The target is a reverse transcriptase from Vairimorpha, possibly a single domain of it.

Target sequence: MATRCEKMLGHDYMRRHNEIVKCLHLLLCKKYNIEISGKRLRTHSVQQVVANKFIEIRVDITIKTYVKIKYNKPDIVIIDKKSKYILIVEIGVTSIDNLQQVETEKLRKYDLLANELKLIHGCKTRIIPYVLTWDGVEPN

Starting nanobody binder, numbered sequentially along the chain: QVQLQESGGGLVQAGGSLRLSCAVSGIDIEFNPMYWYRQAPGKQRELVAIIAGEYFIKYADSAKGRFTISRDNTKNTVYLQMDNLKPEDTAVYYCNARDLLGRYWGQGTQVTVSS

Predicted starting complex, target first:
Amino acid sequence: MATRCEKMLGHDYMRRHNEIVKCLHLLLCKKYNIEISGKRLRTHSVQQVVANKFIEIRVDITIKTYVKIKYNKPDIVIIDKKSKYILIVEIGVTSIDNLQQVETEKLRKYDLLANELKLIHGCKTRIIPYVLTWDGVEPN
Amino acid sequence: QVQLQESGGGLVQAGGSLRLSCAVSGIDIEFNPMYWYRQAPGKQRELVAIIAGEYFIKYADSAKGRFTISRDNTKNTVYLQMDNLKPEDTAVYYCNARDLLGRYWGQGTQVTVSS
């Protein structure tokens, strides 16, 4: 029987994290009407950069800055070219008891990157801790 | 203004079925993850099911094989079909939505399963 030992949760964390990244990426492409390589959501693979005239979505890409920044590879970056808005989206999976702590940690992790992008591009920049609760263990 | 309204709860005998509905306004369920949670008196709120996009459907162990989450994007409504109900399923069931900017909760619907 599967248990919630820390090692099992650690391995399941990366799998769940990557599933959420794929799910959110598909939802964002659909929300922003961005053409994706597969015509159906179920056949789409995550591309590191997708864009239309107004919106660009980057997945797992190092963000270049003038000042060296330790945490510069967020899960998803959304660039709204029309509104001049940048969203730094960091995905997490945790228990409901830890939700606030994990969200706070992700906000702090990317403070420097967000401030640098605001200065470089003159854009409003926001960090979105996209943390979902999921503590079940999936059988095969 | 995001609003979630649950319905379909009630009293049912063990072994019976109920279908919960969550009518959503202010966000599109097609583009945002939707959840069912439940909370029994004196217990922590627990996840029951998640639906997001076409392929992302997950269940808590207590719900697998008995509960089915689904949605109707044209009605902007999420459902939880609950079959083979047990007394331990007695709880207030909450619909929840997540978008990029926040989390939104419904007021809940009571499900009571008598033996």
């Amino acid at each position: 029987m599967a248990t919630r030992c820390e090692k099992m949760l650690g391995h399941d964390y990366m799998r769940r994290h990557n599933e959420i990244v794929k799910c959110l990426h598909l939802l964002l492409c659909k929300k922003y009407n961005i053409e994706i390589s597969g015509k159906r959501l179920r056949t789409h693979s995550v591309q590191q950069v997708v864009a239309n005239k107004f919106i660009e979505i980057r997945v797992d890409i190092t963000i270049k800055t003038y000042v060296k920044i330790k945490y510069n590879k967020p899960d998803i970056v959304i660039i709204d070219k029309k509104s001049k808005y940048i969203l730094i989206v960091e995905i997490g999976v945790t228990s409901i008891d830890n939700l606030q702590q994990v969200e706070t940690e992700k906000l702090r992790k990317y403070d420097l990157l967000a401030n640098e992008l605001k200065l470089i591009h003159g854009c409003k920049t926001r960090i979105i801790p996209y943390v979902l609760t999921w503590d079940g263990v999936e059988p095969n | 203004q995001v609003q979630l309204q649950e319905s379909g709860g009630g009293l049912v005998q063990a072994g019976g079925s109920l279908r919960l509905s969550c009518a959503v306004s202010g966000i599109d369920i097609e583009f945002n993850p939707m959840y069912w949670y439940r909370q029994a008196p004196g217990k922590q709120r627990e996840l029951v099911a998640i639906i997001a996009g076409e392929y992302f459907i997950k269940y808590a162990d207590s719900a697998k094989g008995r509960f089915t989450i689904s949605r109707d994007n044209t009605k902007n409504t999420v459902y939880l079909q609950m079959d083979n109900l047990k007394p331990e399923d007695t709880a207030v069931y909450y619909c929840n939505a997540r978008d990029l900017l926040g989390r939104y909760w419904g007021q809940g619907t009571q499900v009571t399963v008598s033996s």

All structures and binding outcomes here are computational predictions, and none has been measured.

The first round combines p.Glu30Trp, p.Phe31Leu, p.Ile50Phe and p.Leu100Trp. The original residues meet the target at Leu27 and Lys30 (faintly), Lys30, Trp134, and Leu28 and Val89, respectively. These changes decrease predicted affinity. No reliable pose emerges, so the cause is unresolved.

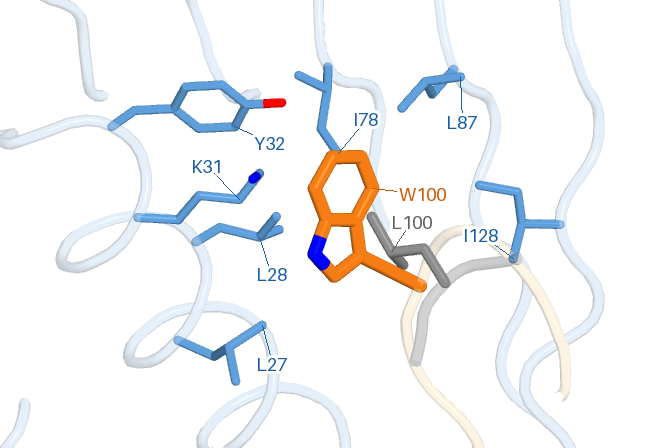
Binder p.Leu100Trp with target Leu28, Lys31 and Leu87, showing the old side chain in gray, the new in orange and target residues in blue. Only one of the repeated predictions is pictured each time, with dashes for its possible hydrogen bonds; only those that persist from model to model count as bonds in the text.

Next come p.Phe31Gln, p.Pro33Lys, p.Tyr35Leu and p.Gly53Ser. The first three positions rest against target Lys30, Tyr130 and Leu132, while Gly53 grazes target Cys23 and Leu27. The set disfavors modelled binding. Its placement is uncertain, but polar replacements may suit these packing positions poorly.

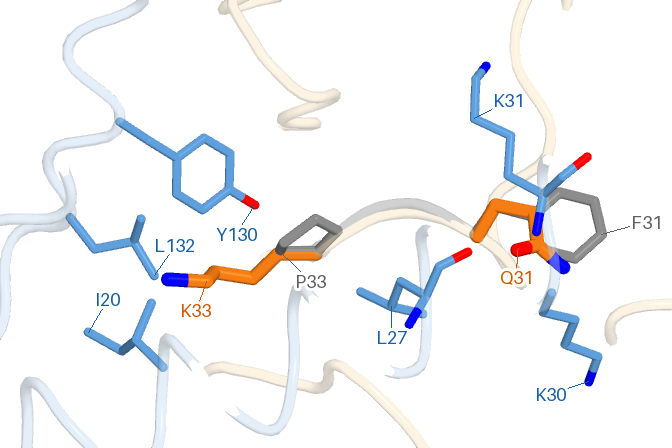
Binder p.Phe31Gln and p.Pro33Lys, overlaid on the earlier pose, with target Lys30 and Tyr130.

Round 3 tests p.Phe31Ile alone, replacing the CDR1 ring that lies against target Lys30. The variant is predicted to bind better and becomes the baseline. Ile31 nestles against target Leu26, Leu27 and Leu41, and binder Asp28 gains a salt bridge to target Lys30. A compact, branched side chain probably fits this hydrophobic helical patch better.

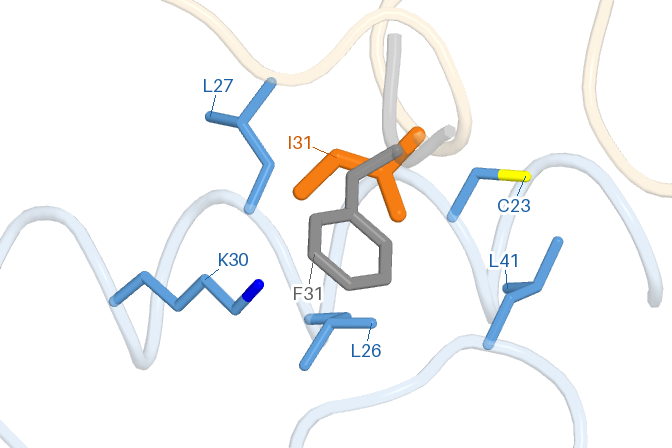
Binder p.Phe31Ile with target Leu26, Leu27, Lys30 and Leu41, the old binder overlaid on the new pose.

Round 4 introduces p.Ile31Met, p.Ala52Lys, p.Gly53Leu and p.Lys58Asp. Ile31 occupies that leucine patch, Ala52 and Gly53 skim the helix carrying target Ile20 and Cys23, and Lys58 lies on target Trp134 near Arg16. Predicted affinity falls sharply, and no dependable pose remains. Added bulk beside the helix may be responsible.

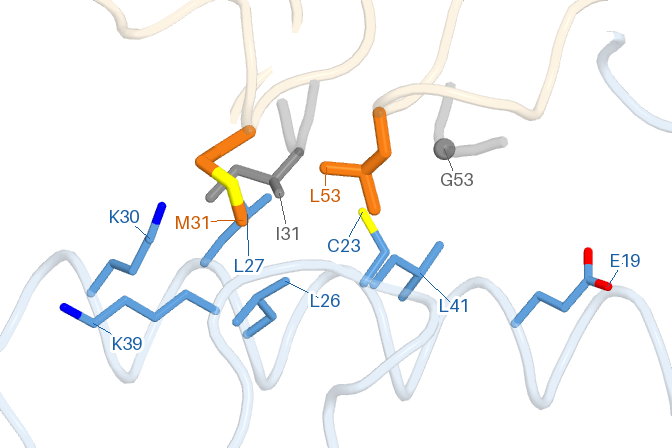
Binder p.Ile31Met and p.Gly53Leu with target Glu19, Cys23, Leu27 and Leu41.

Round 5 applies p.Ile50Thr, p.Ala52Leu, p.Tyr55Ser and p.Asp99Trp. Ile50 contacts target Leu132 and Tyr55 target Arg15, whereas Ala52 and Asp99 make only glancing contacts. The combination favors modelled binding and is carried forward. Leu52 packs against target Ile20 and Cys23, Trp99 covers target Leu27, and Ser55 hydrogen-bonds to target Glu19; Thr50 makes little contact. Better hydrophobic coverage and polar pairing plausibly contribute, though no substitution is isolated.

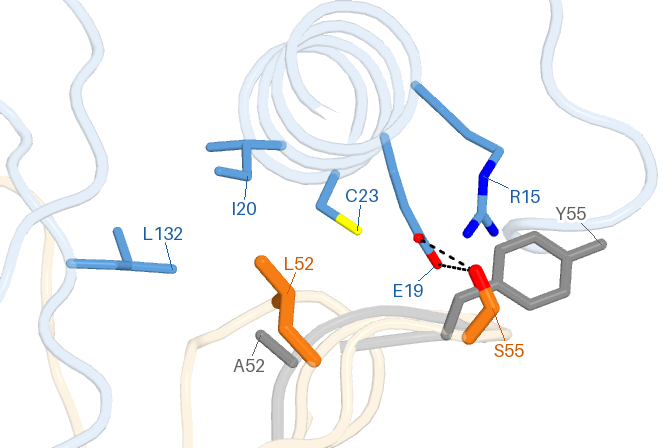
Binder p.Ala52Leu and p.Tyr55Ser with target Glu19, Ile20 and Cys23.

In round 6, p.Thr50Ile and p.Gly53His alter two lightly engaged CDR2 residues, near target Thr133 and Trp134 and near target Glu19, Cys23 and Leu41, respectively. The variant is expected to bind far worse than the baseline. It has no credible pose; histidine may crowd the helix, although the reversion could also matter.

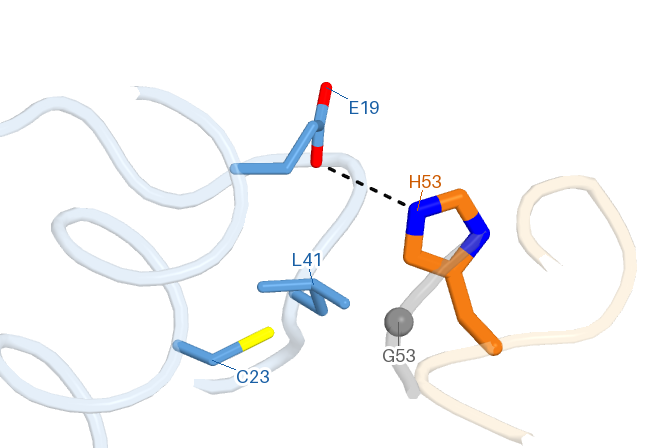
Binder p.Gly53His with target Glu19, Cys23 and Leu41.

Round 7 comprises p.Pro33Ile, p.Tyr35Arg, p.Ser55Gly and p.Leu100Asp. Pro33 and Leu100 lie on the target strand spanning Ile128 to Leu132, Tyr35 brushes it, and Ser55 bonds to target Glu19. Computed affinity drops steeply, leaving the complex poorly defined. Placing charges on a hydrophobic strand and removing the serine hydroxyl are both plausible costs.

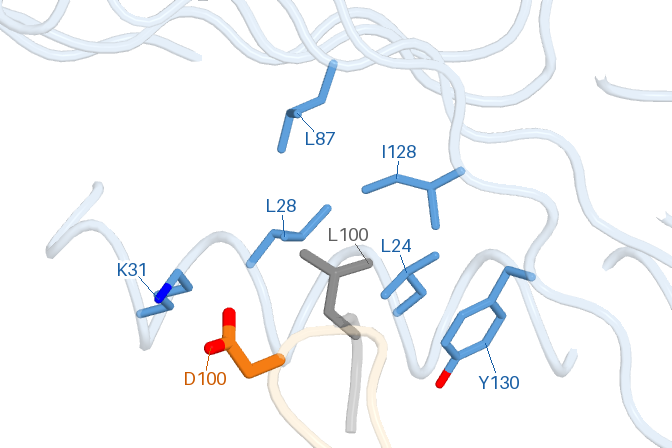
Binder p.Leu100Asp, overlaid on the earlier pose, with target Ile128 and Tyr130.

Round 8 makes one substitution, p.Arg98Tyr. This CDR3 arginine lies along target Tyr130 and hydrogen-bonds to the backbone of target Pro129 and Val131. The change strongly disfavors predicted binding. No trustworthy pose results, but tyrosine presumably cannot reproduce arginine's flexible reach and multiple donors to the strand's carbonyls.

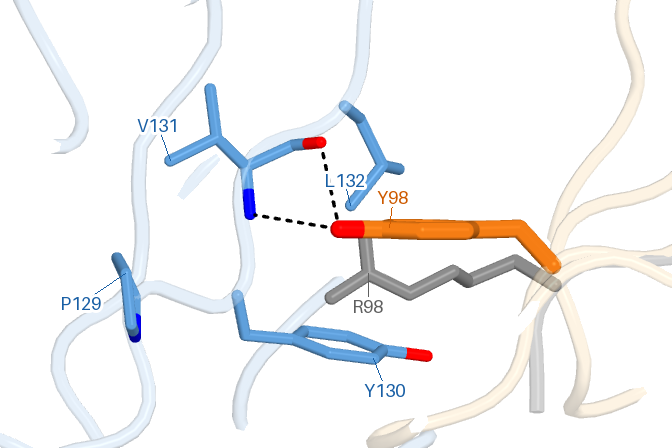
Binder p.Arg98Tyr with target Pro129, Tyr130 and Val131.

Round 9 joins p.Glu30Thr, p.Ser55Leu, p.Tyr59Ser and p.Leu101Lys. The outgoing residues contact target Leu41, Glu19, Trp134 (marginally) and Ile128, in that order. The variant is predicted to bind far worse and cannot be placed reliably. Leucine, like glycine before it, lacks the hydroxyl that pairs with target Glu19, which may be part of the cost.

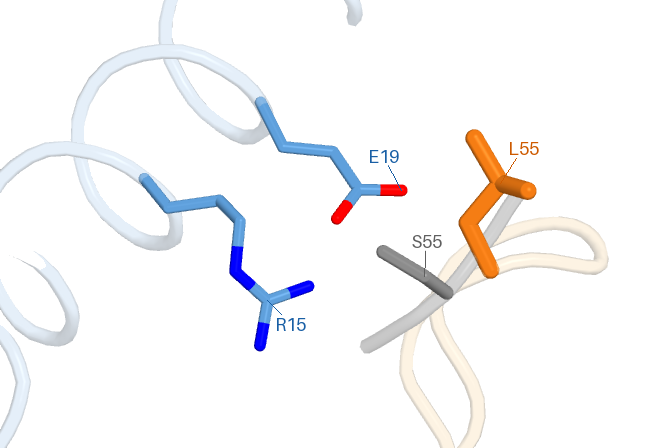
Binder p.Ser55Leu, overlaid on the earlier pose, with target Arg15 and Glu19.

Round 10 brings p.Ile31Tyr, p.Arg98Gly, p.Leu100Val and p.Leu101Phe. Ile31 sits on the target's leucine patch, Arg98 bonds to its strand backbone, and both leucines touch target Ile128. These changes decrease modelled affinity. Tyr31 trades target Leu41 for Lys30, Gly98 loses the backbone bonds, and Val100 retains only target Tyr130. The losses apparently outweigh gains such as Phe101 reaching target Lys31 and Leu87.

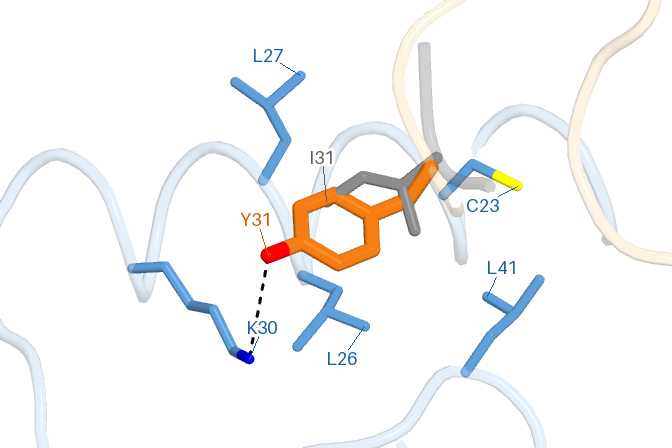
Binder p.Ile31Tyr with target Leu26, Leu27, Lys30 and Leu41.

Round 11 examines p.Leu100Phe, at a CDR3 position resting on target Ile128 and Tyr130. The substitution favors predicted binding and joins the baseline. Phe100 settles among target Leu24, Leu27, Leu28, Lys31, Leu87 and Val89. The ring probably fills this largely hydrophobic pocket between helix and sheet more completely than leucine or valine.

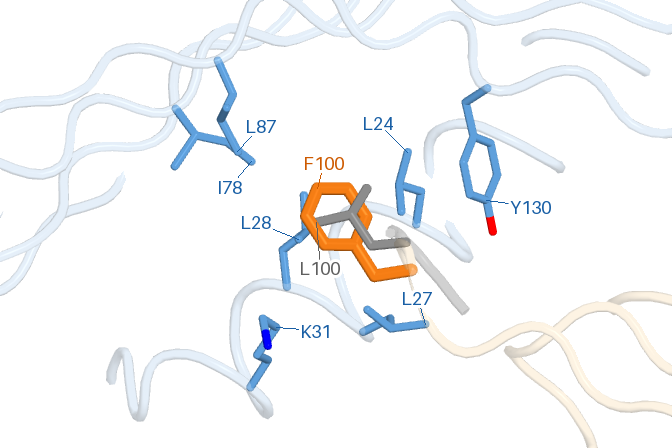
Binder p.Leu100Phe with target Leu24, Leu27, Leu28 and Leu87.

Round 12 groups p.Asn32Pro, p.Pro33Asp, p.Gly53Asn and p.Phe56Pro. Asn32 touches target Leu27, Pro33 target Leu132, and Gly53 just reaches the helix; Phe56 sits among target Arg16, Ile20, Val93 and Leu132. Computed binding is far worse than the baseline's, with no well-defined pose. The new prolines may distort both loops, and the Phe56 ring is lost.

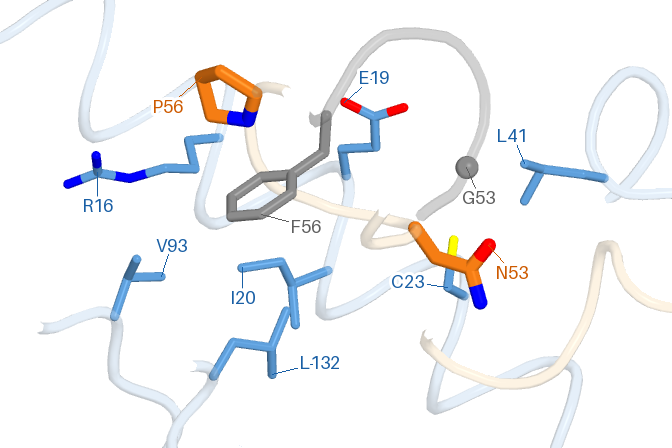
Binder p.Phe56Pro and p.Gly53Asn, overlaid on the earlier pose, with target Ile20, Cys23, Val93 and Leu132.

In round 13, p.Phe56Tyr and p.Phe100Leu replace the two rings seated in those hydrophobic sites. Together they greatly decrease predicted affinity. Tyr56 hydrogen-bonds to the backbone of target Thr133 but leaves target Ile20 and Val93, while Leu100 contacts only target Ile128. One new bond seemingly cannot offset so much lost packing.

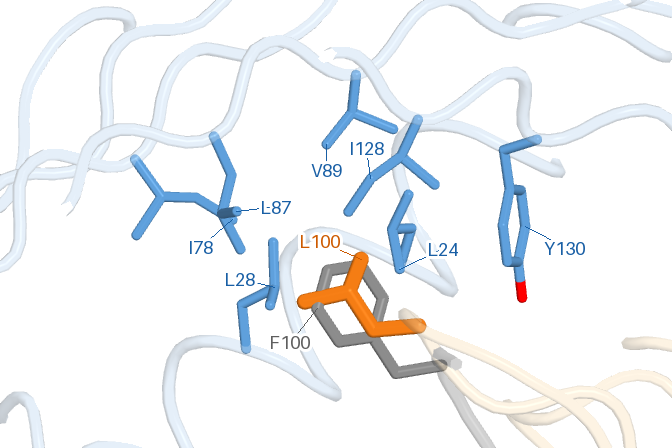
Binder p.Phe100Leu with target Leu24, Leu28, Val89 and Ile128.

Round 14 consists of p.Asp28Ser, p.Ile31Trp, p.Lys58Ala and p.Leu101Trp. The original residues engage target Lys30, the leucine patch, Trp134 and Ile128, respectively. The set strongly disfavors modelled binding. The pose shifts, the salt bridge disappears, and Trp31 reaches only target Leu27 and Lys30. Ala58 moves to target Val137 and Glu138, and Trp101 to target Arg126. Again, an aromatic residue appears to fit position 31 poorly.

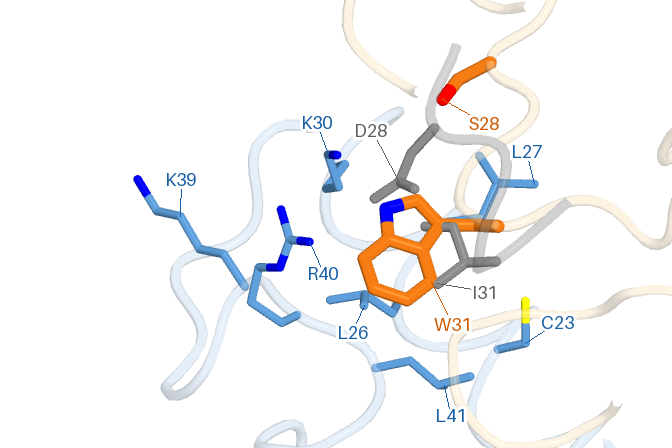
Binder p.Ile31Trp and p.Asp28Ser with target Leu27, Lys30 and Leu41.

Round 15 pairs p.Glu54Asp with p.Gly102Glu. The backbone of Glu54 hydrogen-bonds to target Glu19, and Gly102 has no persistent contact. The variant is expected to bind better and becomes the baseline. Asp54 keeps the bond but lies near the like charge of target Glu19, Glu102 stays unengaged, and Trp99 gains target Lys31. These contacts do not clearly explain the improvement.

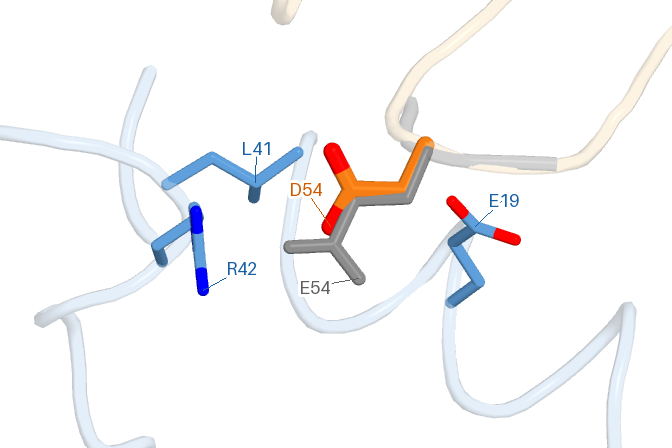
Binder p.Glu54Asp with target Glu19, Leu41 and Arg42.

Round 16 tests p.Gly53Phe, where glycine grazes target Glu19, Cys23 and Leu41. Predicted affinity decreases substantially. Phe53 packs against target Glu19, Ile20 and Cys23, but the pose shifts and framework contacts with target Val137 and Glu138 are lost. The added side chain likely pushes the binder out of register.

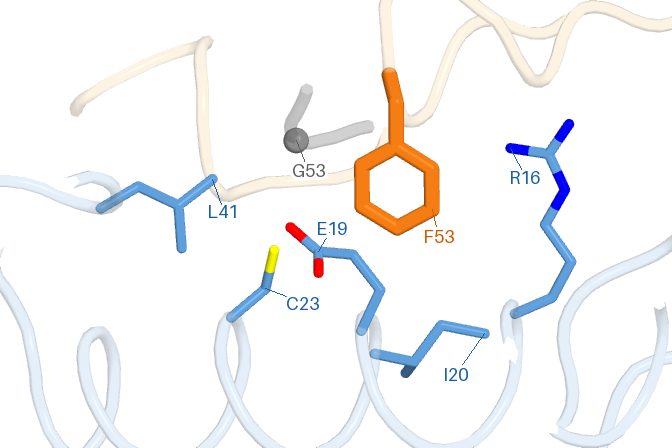
Binder p.Gly53Phe with target Glu19, Ile20 and Cys23.

Round 17 combines p.Ile31Tyr, p.Leu52Ala, p.Trp99Asp and p.Phe100Leu, all at residues covering the hydrophobic face of the target helix from Ile20 to Lys31. The combination strongly disfavors computed binding. Ala52 and Asp99 largely disengage, and Leu100 keeps only part of the pocket. Tyr31 bonds to the backbone of target Lys39, evidently too little to repay the lost coverage.

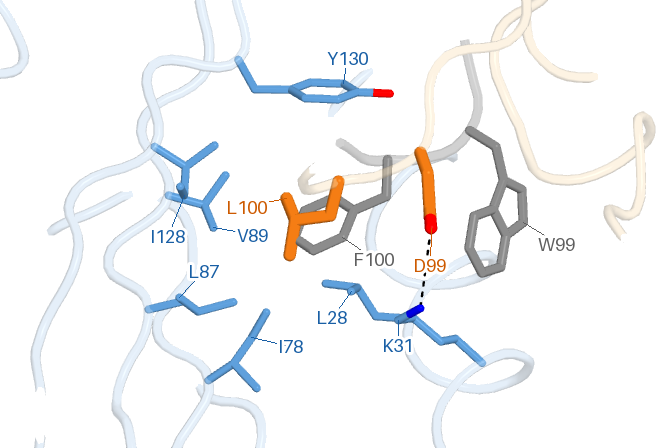
Binder p.Phe100Leu and p.Trp99Asp with target Leu28, Lys31, Val89 and Tyr130.

Round 18 introduces p.Leu52Ile and p.Tyr59Trp. Leu52 lies against target Ile20 and Cys23, and Tyr59 brushes target Trp134. The variant is predicted to bind worse than the baseline. Ile52 only skims target Leu132, Trp59 makes no lasting contact, and Pro33 and Phe56 lose target Leu132. Leucine's more distal branching may reach the helix better.

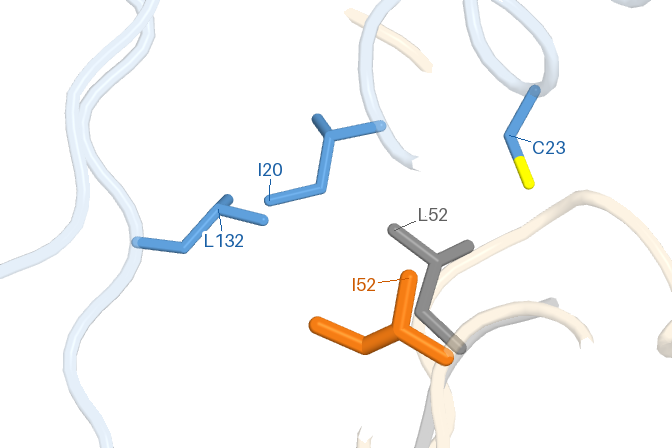
Binder p.Leu52Ile with target Ile20, Cys23 and Leu132.

The best design comes from round 15 and carries p.Phe31Ile, p.Ile50Thr, p.Ala52Leu, p.Glu54Asp, p.Tyr55Ser, p.Asp99Trp, p.Leu100Phe and p.Gly102Glu. It has a confidently modelled interface and is predicted to bind far better than the starting nanobody.

Final sequence: QVQLQESGGGLVQAGGSLRLSCAVSGIDIEINPMYWYRQAPGKQRELVATILGDSFIKYADSAKGRFTISRDNTKNTVYLQMDNLKPEDTAVYYCNARWFLERYWGQGTQVTVSS

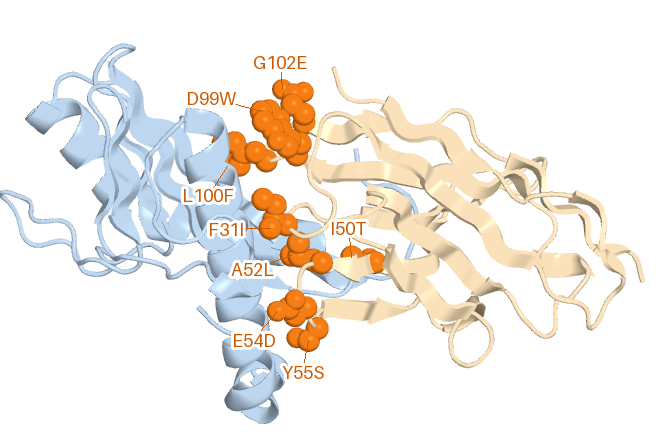
The final complex, with the target in pale blue, the binder in pale orange and side chains that differ from the start as orange spheres.

The predictions favor well-fitted hydrophobic residues along the target's helix and adjoining sheet. Single substitutions support compact Ile31 on the leucine patch, aromatic Phe100 in the pocket, Arg98 bonding to the strand backbone, and glycine at position 53. Combined substitutions suggest Leu52, Phe56 and Trp99 for further packing, Ser55 for hydrogen bonds to target Arg15 and Glu19, and Asp28 opposite target Lys30. Framework residues Tyr37, Gln44, Arg45, Leu47 and Ala60, untested here, hold the target loop from Trp134 to Glu138. The predictions argue against aromatic residues at position 31, added bulk at 53, loss of the arginine at 98, and smaller or charged replacements at the hydrophobic anchors.